# Exploring a nanobody's interface with a DUF4258 protein

The target is a DUF4258 domain-containing protein: MTSDKILEQVREAAAKRLLFLPHTIGQMSRGDRMMTTTEIETVVMTGELIESYPEDVRGQSCLILGFGENSRPIHVVCAPKDEYLAIITAYLPDPSKWSSNFRRRR

The starting nanobody, numbered sequentially along its chain: EVQLVESGGGVVQPGGSLRLSCAASGFTIGNYPMYWYRQAAGIERELIASIYLGDRTYYVDSVKGRFTISRDNSENTMYLQMNSLRAEDTGLYYCAKYSQSLNDGVIDRLNDLYWGQGTLVTVSS

This is the structural model for those sequences.
Amino acid sequence: MTSDKILEQVREAAAKRLLFLPHTIGQMSRGDRMMTTTEIETVVMTGELIESYPEDVRGQSCLILGFGENSRPIHVVCAPKDEYLAIITAYLPDPSKWSSNFRRRR
Amino acid sequence: EVQLVESGGGVVQPGGSLRLSCAASGFTIGNYPMYWYRQAAGIERELIASIYLGDRTYYVDSVKGRFTISRDNSENTMYLQMNSLRAEDTGLYYCAKYSQSLNDGVIDRLNDLYWGQGTLVTVSS
Repeated sequence: MTSDKILEQVREAAAKRLLFLPHTIGQMSRGDRMMTTTEIETVVMTGELIESYPEDVRGQSCLILGFGENSRPIHVVCAPKDEYLAIITAYLPDPSKWSSNFRRRR
Repeated sequence: EVQLVESGGGVVQPGGSLRLSCAASGFTIGNYPMYWYRQAAGIERELIASIYLGDRTYYVDSVKGRFTISRDNSENTMYLQMNSLRAEDTGLYYCAKYSQSLNDGVIDRLNDLYWGQGTLVTVSS
């Protein structure tokens, strides 16, 4: 299964280094969100793969669902590289665009 | 002022068990990801297990199913239960806490962690 392989690659890369792209830092810092690096790491290391993007222009990437402080749902888009995990974007999933468990697009 | 003190290492036969402890001070252990690393002779430290928010856990494949990470927030202590030990598990075991430094958007685990002094585990017949 291709999904099992990319998640393993995500975890192996994240165990070495995390690289937060500037856009991601901006999204995490929004005043009504204030997502922490601890929350993002929790998501990528323990979360569930919900989408794969094998043809992303930045290389193979994926969407992971996990939970942060107070069990809030968090989506992280990331791309594993040989020596680091690139954190491309992170957001709190919009319940009008995602199913009640945030695993499926509406 | 962050301190991490590992204990519980020792000599054990293959197939045996050990429980390592990591006593923490200077911070509340439950508020941060916590890690166990091990270092065999001549090799860089490697992550083997971690515990995250909500006590969610991650294990590398070589220890999955044999090792269990946990923590007791009332004692400010993290544990590593090691079962079915093998000769290749021999090494110096470190607990670690993330410093949360974000240098140019980079988190380098080995350079950005606070470490304990380590506890030696020897698996030999």

All structures and outcomes here are computed predictions, not measurements.

## Candidate 1

Problem: Binder L113, in CDR3, makes no lasting contact with the target. What does L113A do?

Solution: It scores above the starting design and becomes the reference. A113 makes no lasting contact either. Elsewhere, binder D61 is no longer near the like-charged target E8, and binder R109 loses a hydrogen bond to the backbone of target A14. These shifts do not clearly explain the gain.

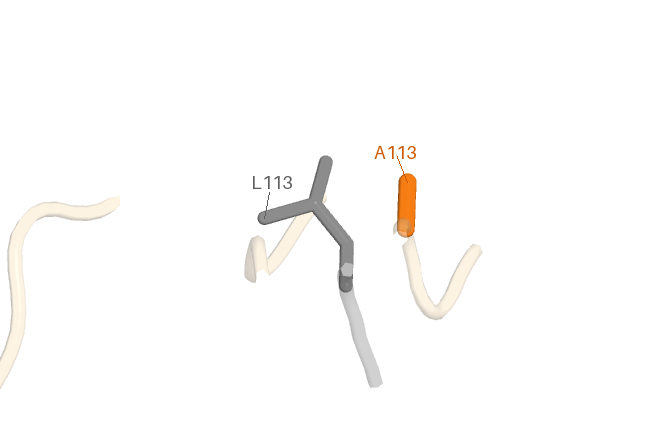
L113A, with the old side chain gray and the new one orange; target residues, blue in close-ups, are too distant to appear. Here and below, any dashes link polar atoms that lie close in one sampled model; the discussion ignores those that don't recur across predictions.

## Candidate 2

Problem: In CDR3, binder I107 shares a backbone hydrogen bond with target L18 and rests against L18, F20 and T37. Binder L110 lies against target K16. How does I107L/L110E fare?

Solution: The pair is predicted to bind better and is carried forward. L107 keeps the backbone bond and the packing with target L18 and F20 but loses T37, while E110 only grazes target K16. No new contact accounts for the gain, and this comparison cannot credit either change alone.

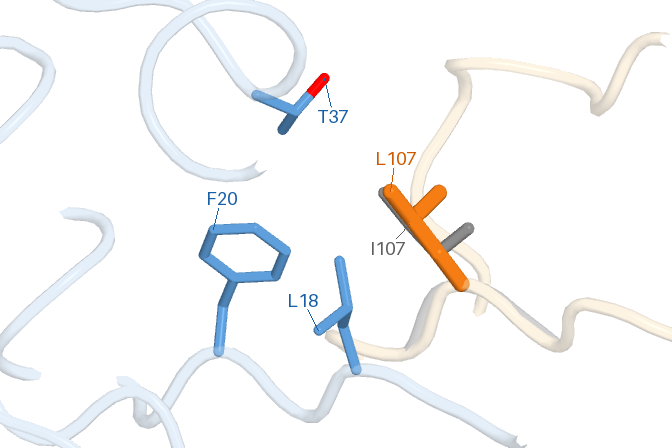
I107L beside target L18, F20 and T37.

## Candidate 3

Problem: Binder D104 and E110, both in CDR3, just brush target L19 and K16, respectively. What comes of D104Y/E110L?

Solution: This candidate scores above the reference and replaces it. Y104 still only brushes target L19, while the restored L110 packs against target K16 and forms a backbone hydrogen bond with it. Binder L107 gains target T37, and binder D108 loses its salt bridge to target R17. Closer backbone pairing may help, though Y104 could also contribute.

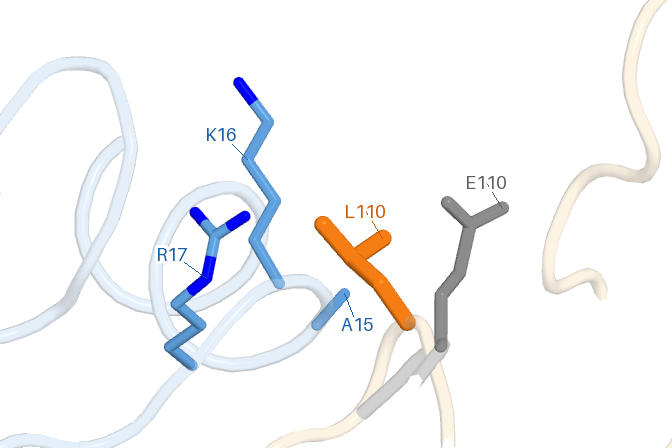
E110L with target A15, K16 and R17.

## Candidate 4

Problem: Binder P33, in CDR1, sits against target T38. What is the effect of P33M?

Solution: Predicted binding is worse, so proline stays. M33 reaches target E41 as well as T38, but binder L107 loses target T37. A long, flexible side chain may fit against this target helix less well than compact, rigid proline.

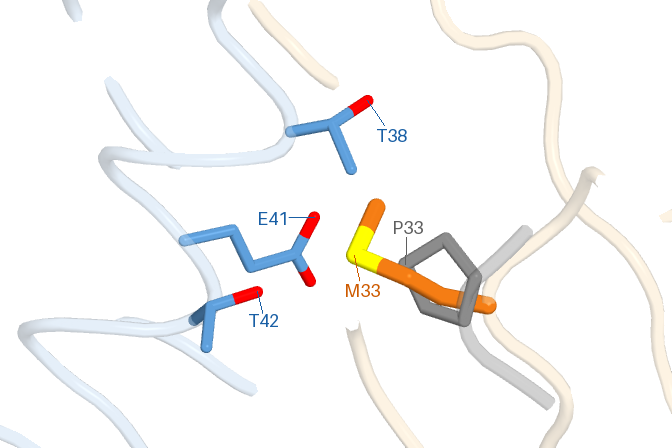
P33M near target T38, E41 and T42.

## Candidate 5

Problem: In CDR3, binder Q100 hydrogen-bonds to target T38, and binder L107 contacts target L18, F20 and T37. How does Q100D/L107I compare?

Solution: It scores far below the reference and is dropped. D100 loses the hydrogen bond and only skims target T37. I107 keeps leucine's contacts, but binder L110 parts from target K16, even as binder D108 regains its salt bridge. Either loss could matter, as could placing a negative charge near target E41.

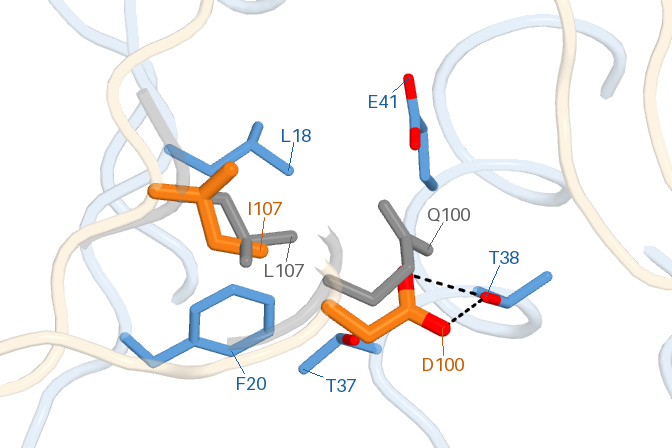
Q100D/L107I among target L18, F20, T37, T38 and E41.

## Candidate 6

Problem: Binder L53, in CDR2, lies against target T38, E39 and T42, with its backbone hydrogen-bonded to T42. Binder Q100 bonds to target T38. What happens with L53D/Q100N?

Solution: The candidate is predicted to bind far worse, and the reference stands. It cannot be placed reliably on the target, so its contacts are unknown. Aspartate may be repelled by target E39, and the shorter asparagine may not reach T38.

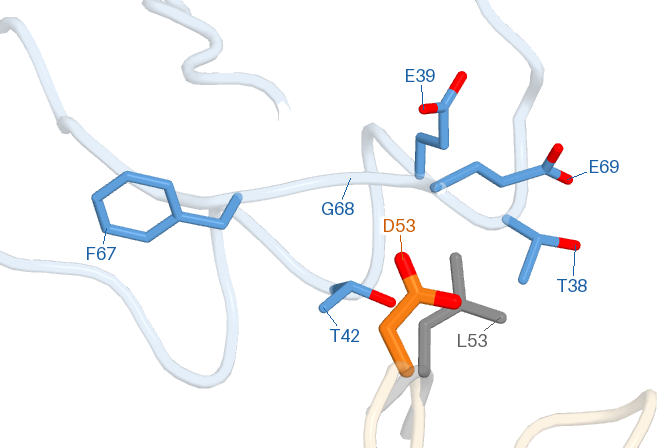
L53D laid onto the reference pose, near target T38, E39, T42 and E69.

## Candidate 7

Problem: Binder L107 and L110 pair their backbones with target L18 and K16, respectively, and pack against them. What does L107I/L110H do?

Solution: It scores below the reference, so both leucines remain. I107 holds the same contacts, but H110 has no stable partner. Binder D108 regains its salt bridge and binder R109 its bond to target A14, which apparently do not make up for the loss at target K16.

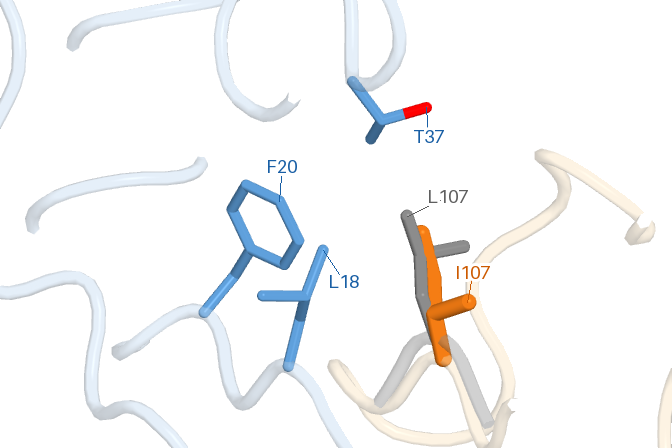
L107I against target L18, F20 and T37.

## Candidate 8

Problem: In CDR2, binder L53 meets target T38, E39 and T42, while binder R56 rests on target T46. How does L53I/R56N fare?

Solution: Predicted binding is much worse, and neither change is kept. I53 retains target T38 and E39 but loses both packing and hydrogen bonding with T42. N56 still touches target T46. The cause may be isoleucine's different shape, the removal of a positive charge near an acidic surface, or both.

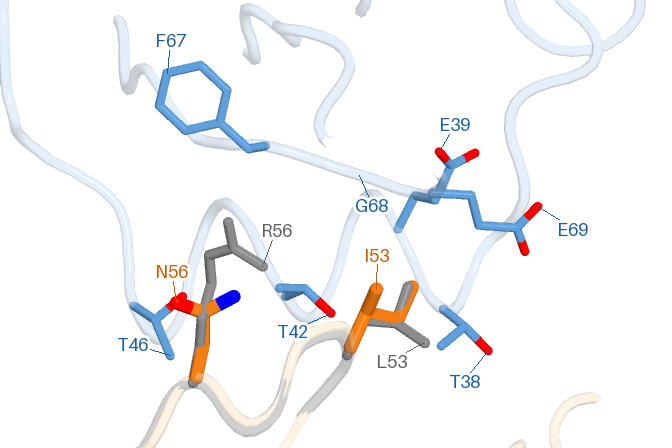
L53I/R56N with target T38, E39, T42, T46 and E69.

## Candidate 9

Problem: Binder L107 nestles against target L18, F20 and T37. What does L107I do on its own?

Solution: It scores far below the reference, and leucine stays. I107 keeps the same partners, and binder L47 and R109 gain contacts, yet binder L110 loses its packing and backbone bond with target K16. Isoleucine branches closer to the backbone, which may shift the loop. This suggests that I107L contributes to the gain in candidate 2.

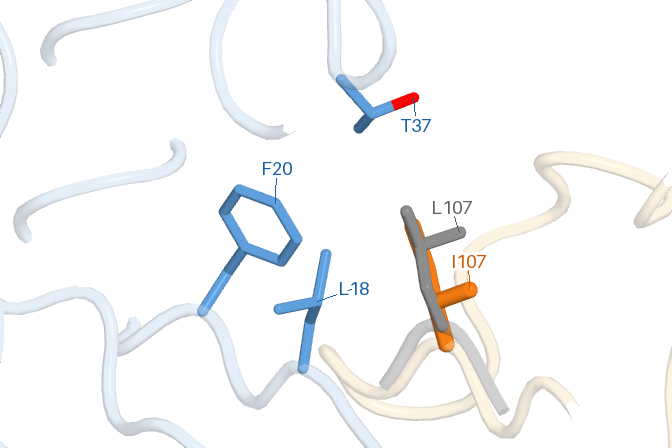
L107I beside target L18, F20 and T37.

## Candidate 10

Problem: In CDR3, binder D108 lightly touches target K16 and R17, while binder L110 packs and pairs with target K16. What follows from D108Y/L110E?

Solution: The pair is predicted to bind far worse and is discarded. No dependable bound arrangement emerges. Since E110 is tolerated in candidate 2, suspicion falls on the bulky tyrosine replacing an acid beside two basic target residues, though that change is not tested alone.

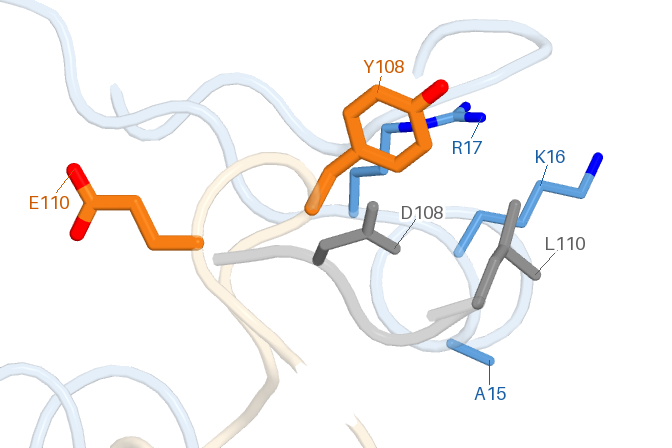
D108Y/L110E laid onto the reference pose, by target A15, K16 and R17.

## Candidate 11

Problem: In CDR2, binder L53 contacts target T38, E39 and T42, and binder Y58 lies against target R11 and M45. How does L53H/Y58V compare?

Solution: It falls far below the reference, which is retained. H53 keeps target T42 and trades T38 and E39 for G68 and E69, hydrogen-bonding to their backbones. V58 loses target R11 and scarcely reaches M45 and T46. Losing the broad aromatic ring may outweigh the new bonds.

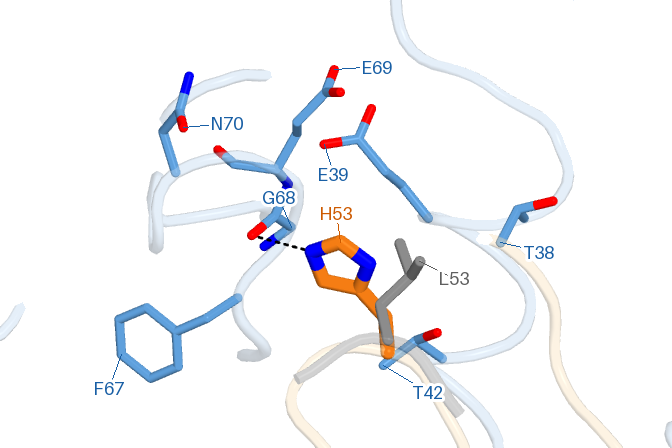
L53H among target T38, E39, T42, G68 and E69.

## Candidate 12

Problem: Binder L107 occupies a largely nonpolar patch formed by target L18, F20 and T37. What is the effect of L107K?

Solution: Predicted binding is far worse, so the change is dropped. K107 holds on to target L18 and forms a salt bridge with E41, but gives up F20 and T37. Binder L110 also loses target K16, and binder L53 its packing with target T42. The salt bridge probably cannot repay the lost packing and the cost of shielding a charge from water.

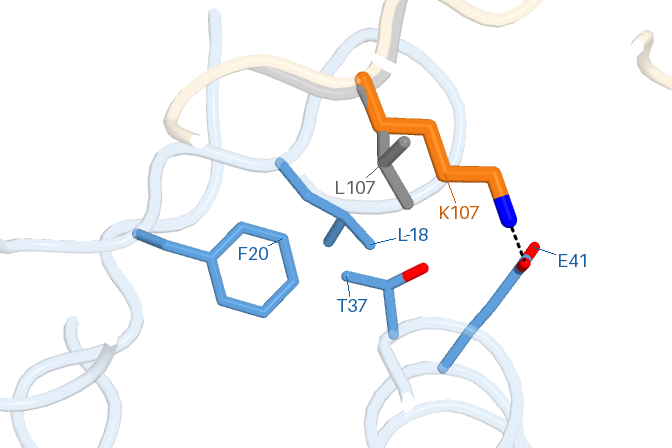
L107K with target L18, F20, T37 and E41.

## Candidate 13

Problem: Binder G30, in CDR1, has no persistent target contact, and binder Q100 hydrogen-bonds to target T38. What comes of G30S/Q100Y?

Solution: It scores about level with the reference, which stays. S30 finds no stable partner. Y100 exchanges the T38 bond for one to target E41 and packs against F20 and T37. Binder N31, P33 and V106 gain contacts, while binder L53 loses target T38 and E39. The gains and losses may cancel.

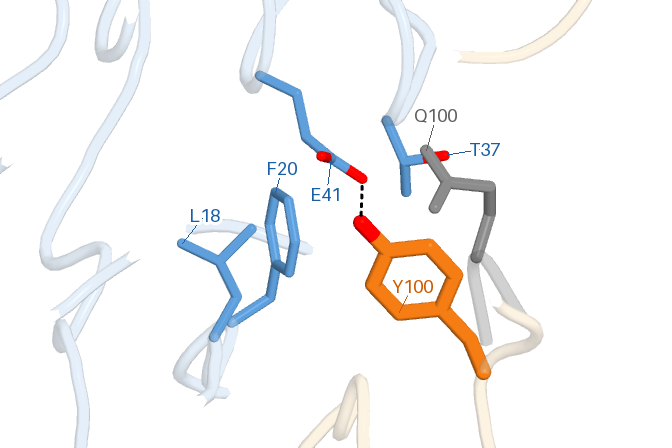
Q100Y near target L18, F20, T37 and E41, with the old binder laid onto the new pose.

## Candidate 14

Problem: Binder Y52, in CDR2, spans target E41, T42, M45 and T46. How does Y52K fare?

Solution: Lysine scores far below tyrosine and is not adopted. The model gives no trustworthy placement. A flat ring probably covers this helix face in a way that a slender, charged chain cannot, even with target E41 nearby.

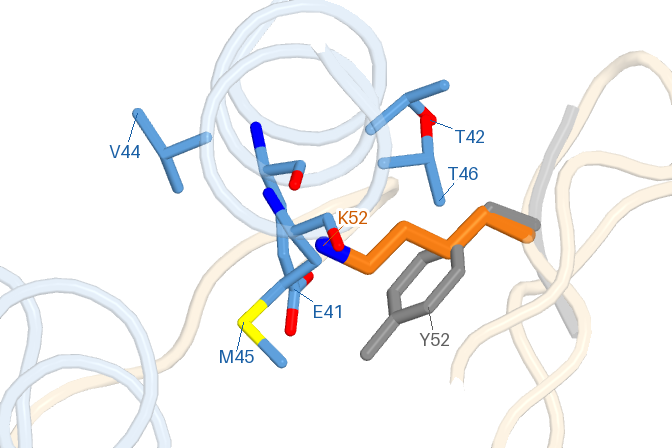
Y52K laid onto the reference pose, against target E41, T42, M45 and T46.

## Candidate 15

Problem: Binder T57, in CDR2, grazes target T46. Binder R109, in CDR3, packs against target A15 and K16, pairs with the K16 backbone and forms a salt bridge with E41. What does T57I/R109D do?

Solution: It is predicted to bind far worse, leaving the reference in place. Its position on the target is uncertain. Reversing the charge at 109 would remove the attraction to target E41, a likely cause, although T57I may share the blame.

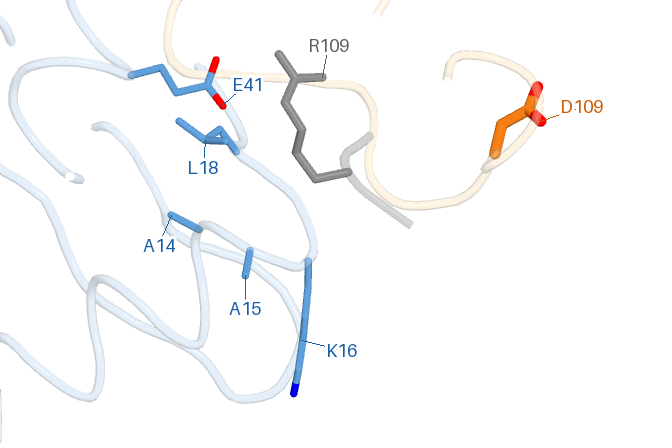
R109D laid onto the reference pose, near target A15, K16 and E41.

## Candidate 16

Problem: Binder R56 leans on target T46. What happens with R56I?

Solution: The candidate scores far below the reference, so arginine stays. I56 still meets target T46, but binder Y52 loses target E41 and binder Y58 loses target R11, despite gains in CDR3. Arginine's length or charge may help seat CDR2, which would also fit the result with N56.

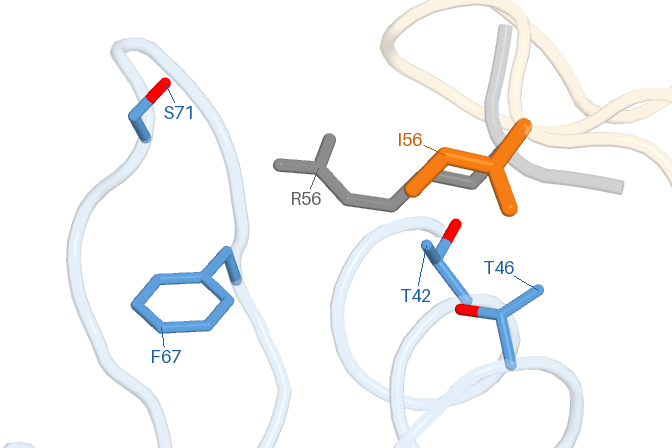
R56I beside target T42, T46, F67 and S71.

## Candidate 17

Problem: Binder R56 rests on target T46, which binder T57 only brushes. How does R56I/T57S compare?

Solution: Predicted binding is far worse, and the reference is unchanged. I56 keeps target T46, S57 has no lasting contact, and binder Y58 again loses target R11. Serine does not appear to compensate for removing the arginine.

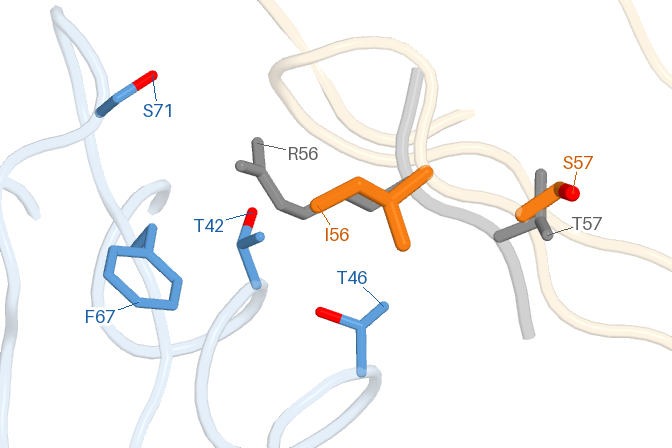
R56I/T57S with target T42, T46, F67 and S71.

## The resulting design

The best design is candidate 3, which carries D104Y/I107L/L113A and scores far above the start. Its modelled interface is moderately confident.

Final sequence: EVQLVESGGGVVQPGGSLRLSCAASGFTIGNYPMYWYRQAAGIERELIASIYLGDRTYYVDSVKGRFTISRDNSENTMYLQMNSLRAEDTGLYYCAKYSQSLNYGVLDRLNDAYWGQGTLVTVSS

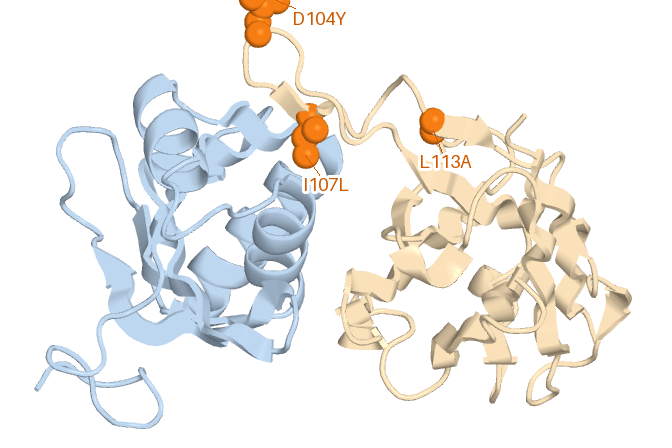
The final complex, with the target pale blue, the binder pale orange and side chains that differ from the start as orange spheres.

## What the target wants from a binder

The predictions favor a CDR3 that pairs its backbone with the target: binder G105 with target F20, L107 with target L18, and R109 and L110 with target K16. At binder position 107 they prefer leucine to isoleucine or lysine. Paired changes suggest keeping leucine at 110, aspartate at 108, and arginine at 109 for its salt bridge to target E41. Position 100 appears to accept glutamine or tyrosine, and alanine at 113 helps for unclear reasons.

Along the target helix from T38 to T46, the predictions favor compact binder P33, aromatic Y52 and long, positive R56. Nonpolar L53 and aromatic Y58 also look worth keeping, though neither is changed alone. The predictions argue against shrinking these aromatic rings, putting charges at packing positions 52 and 107, or bringing acids near target E39 and E41, and a new polar contact seldom seems to repay lost packing.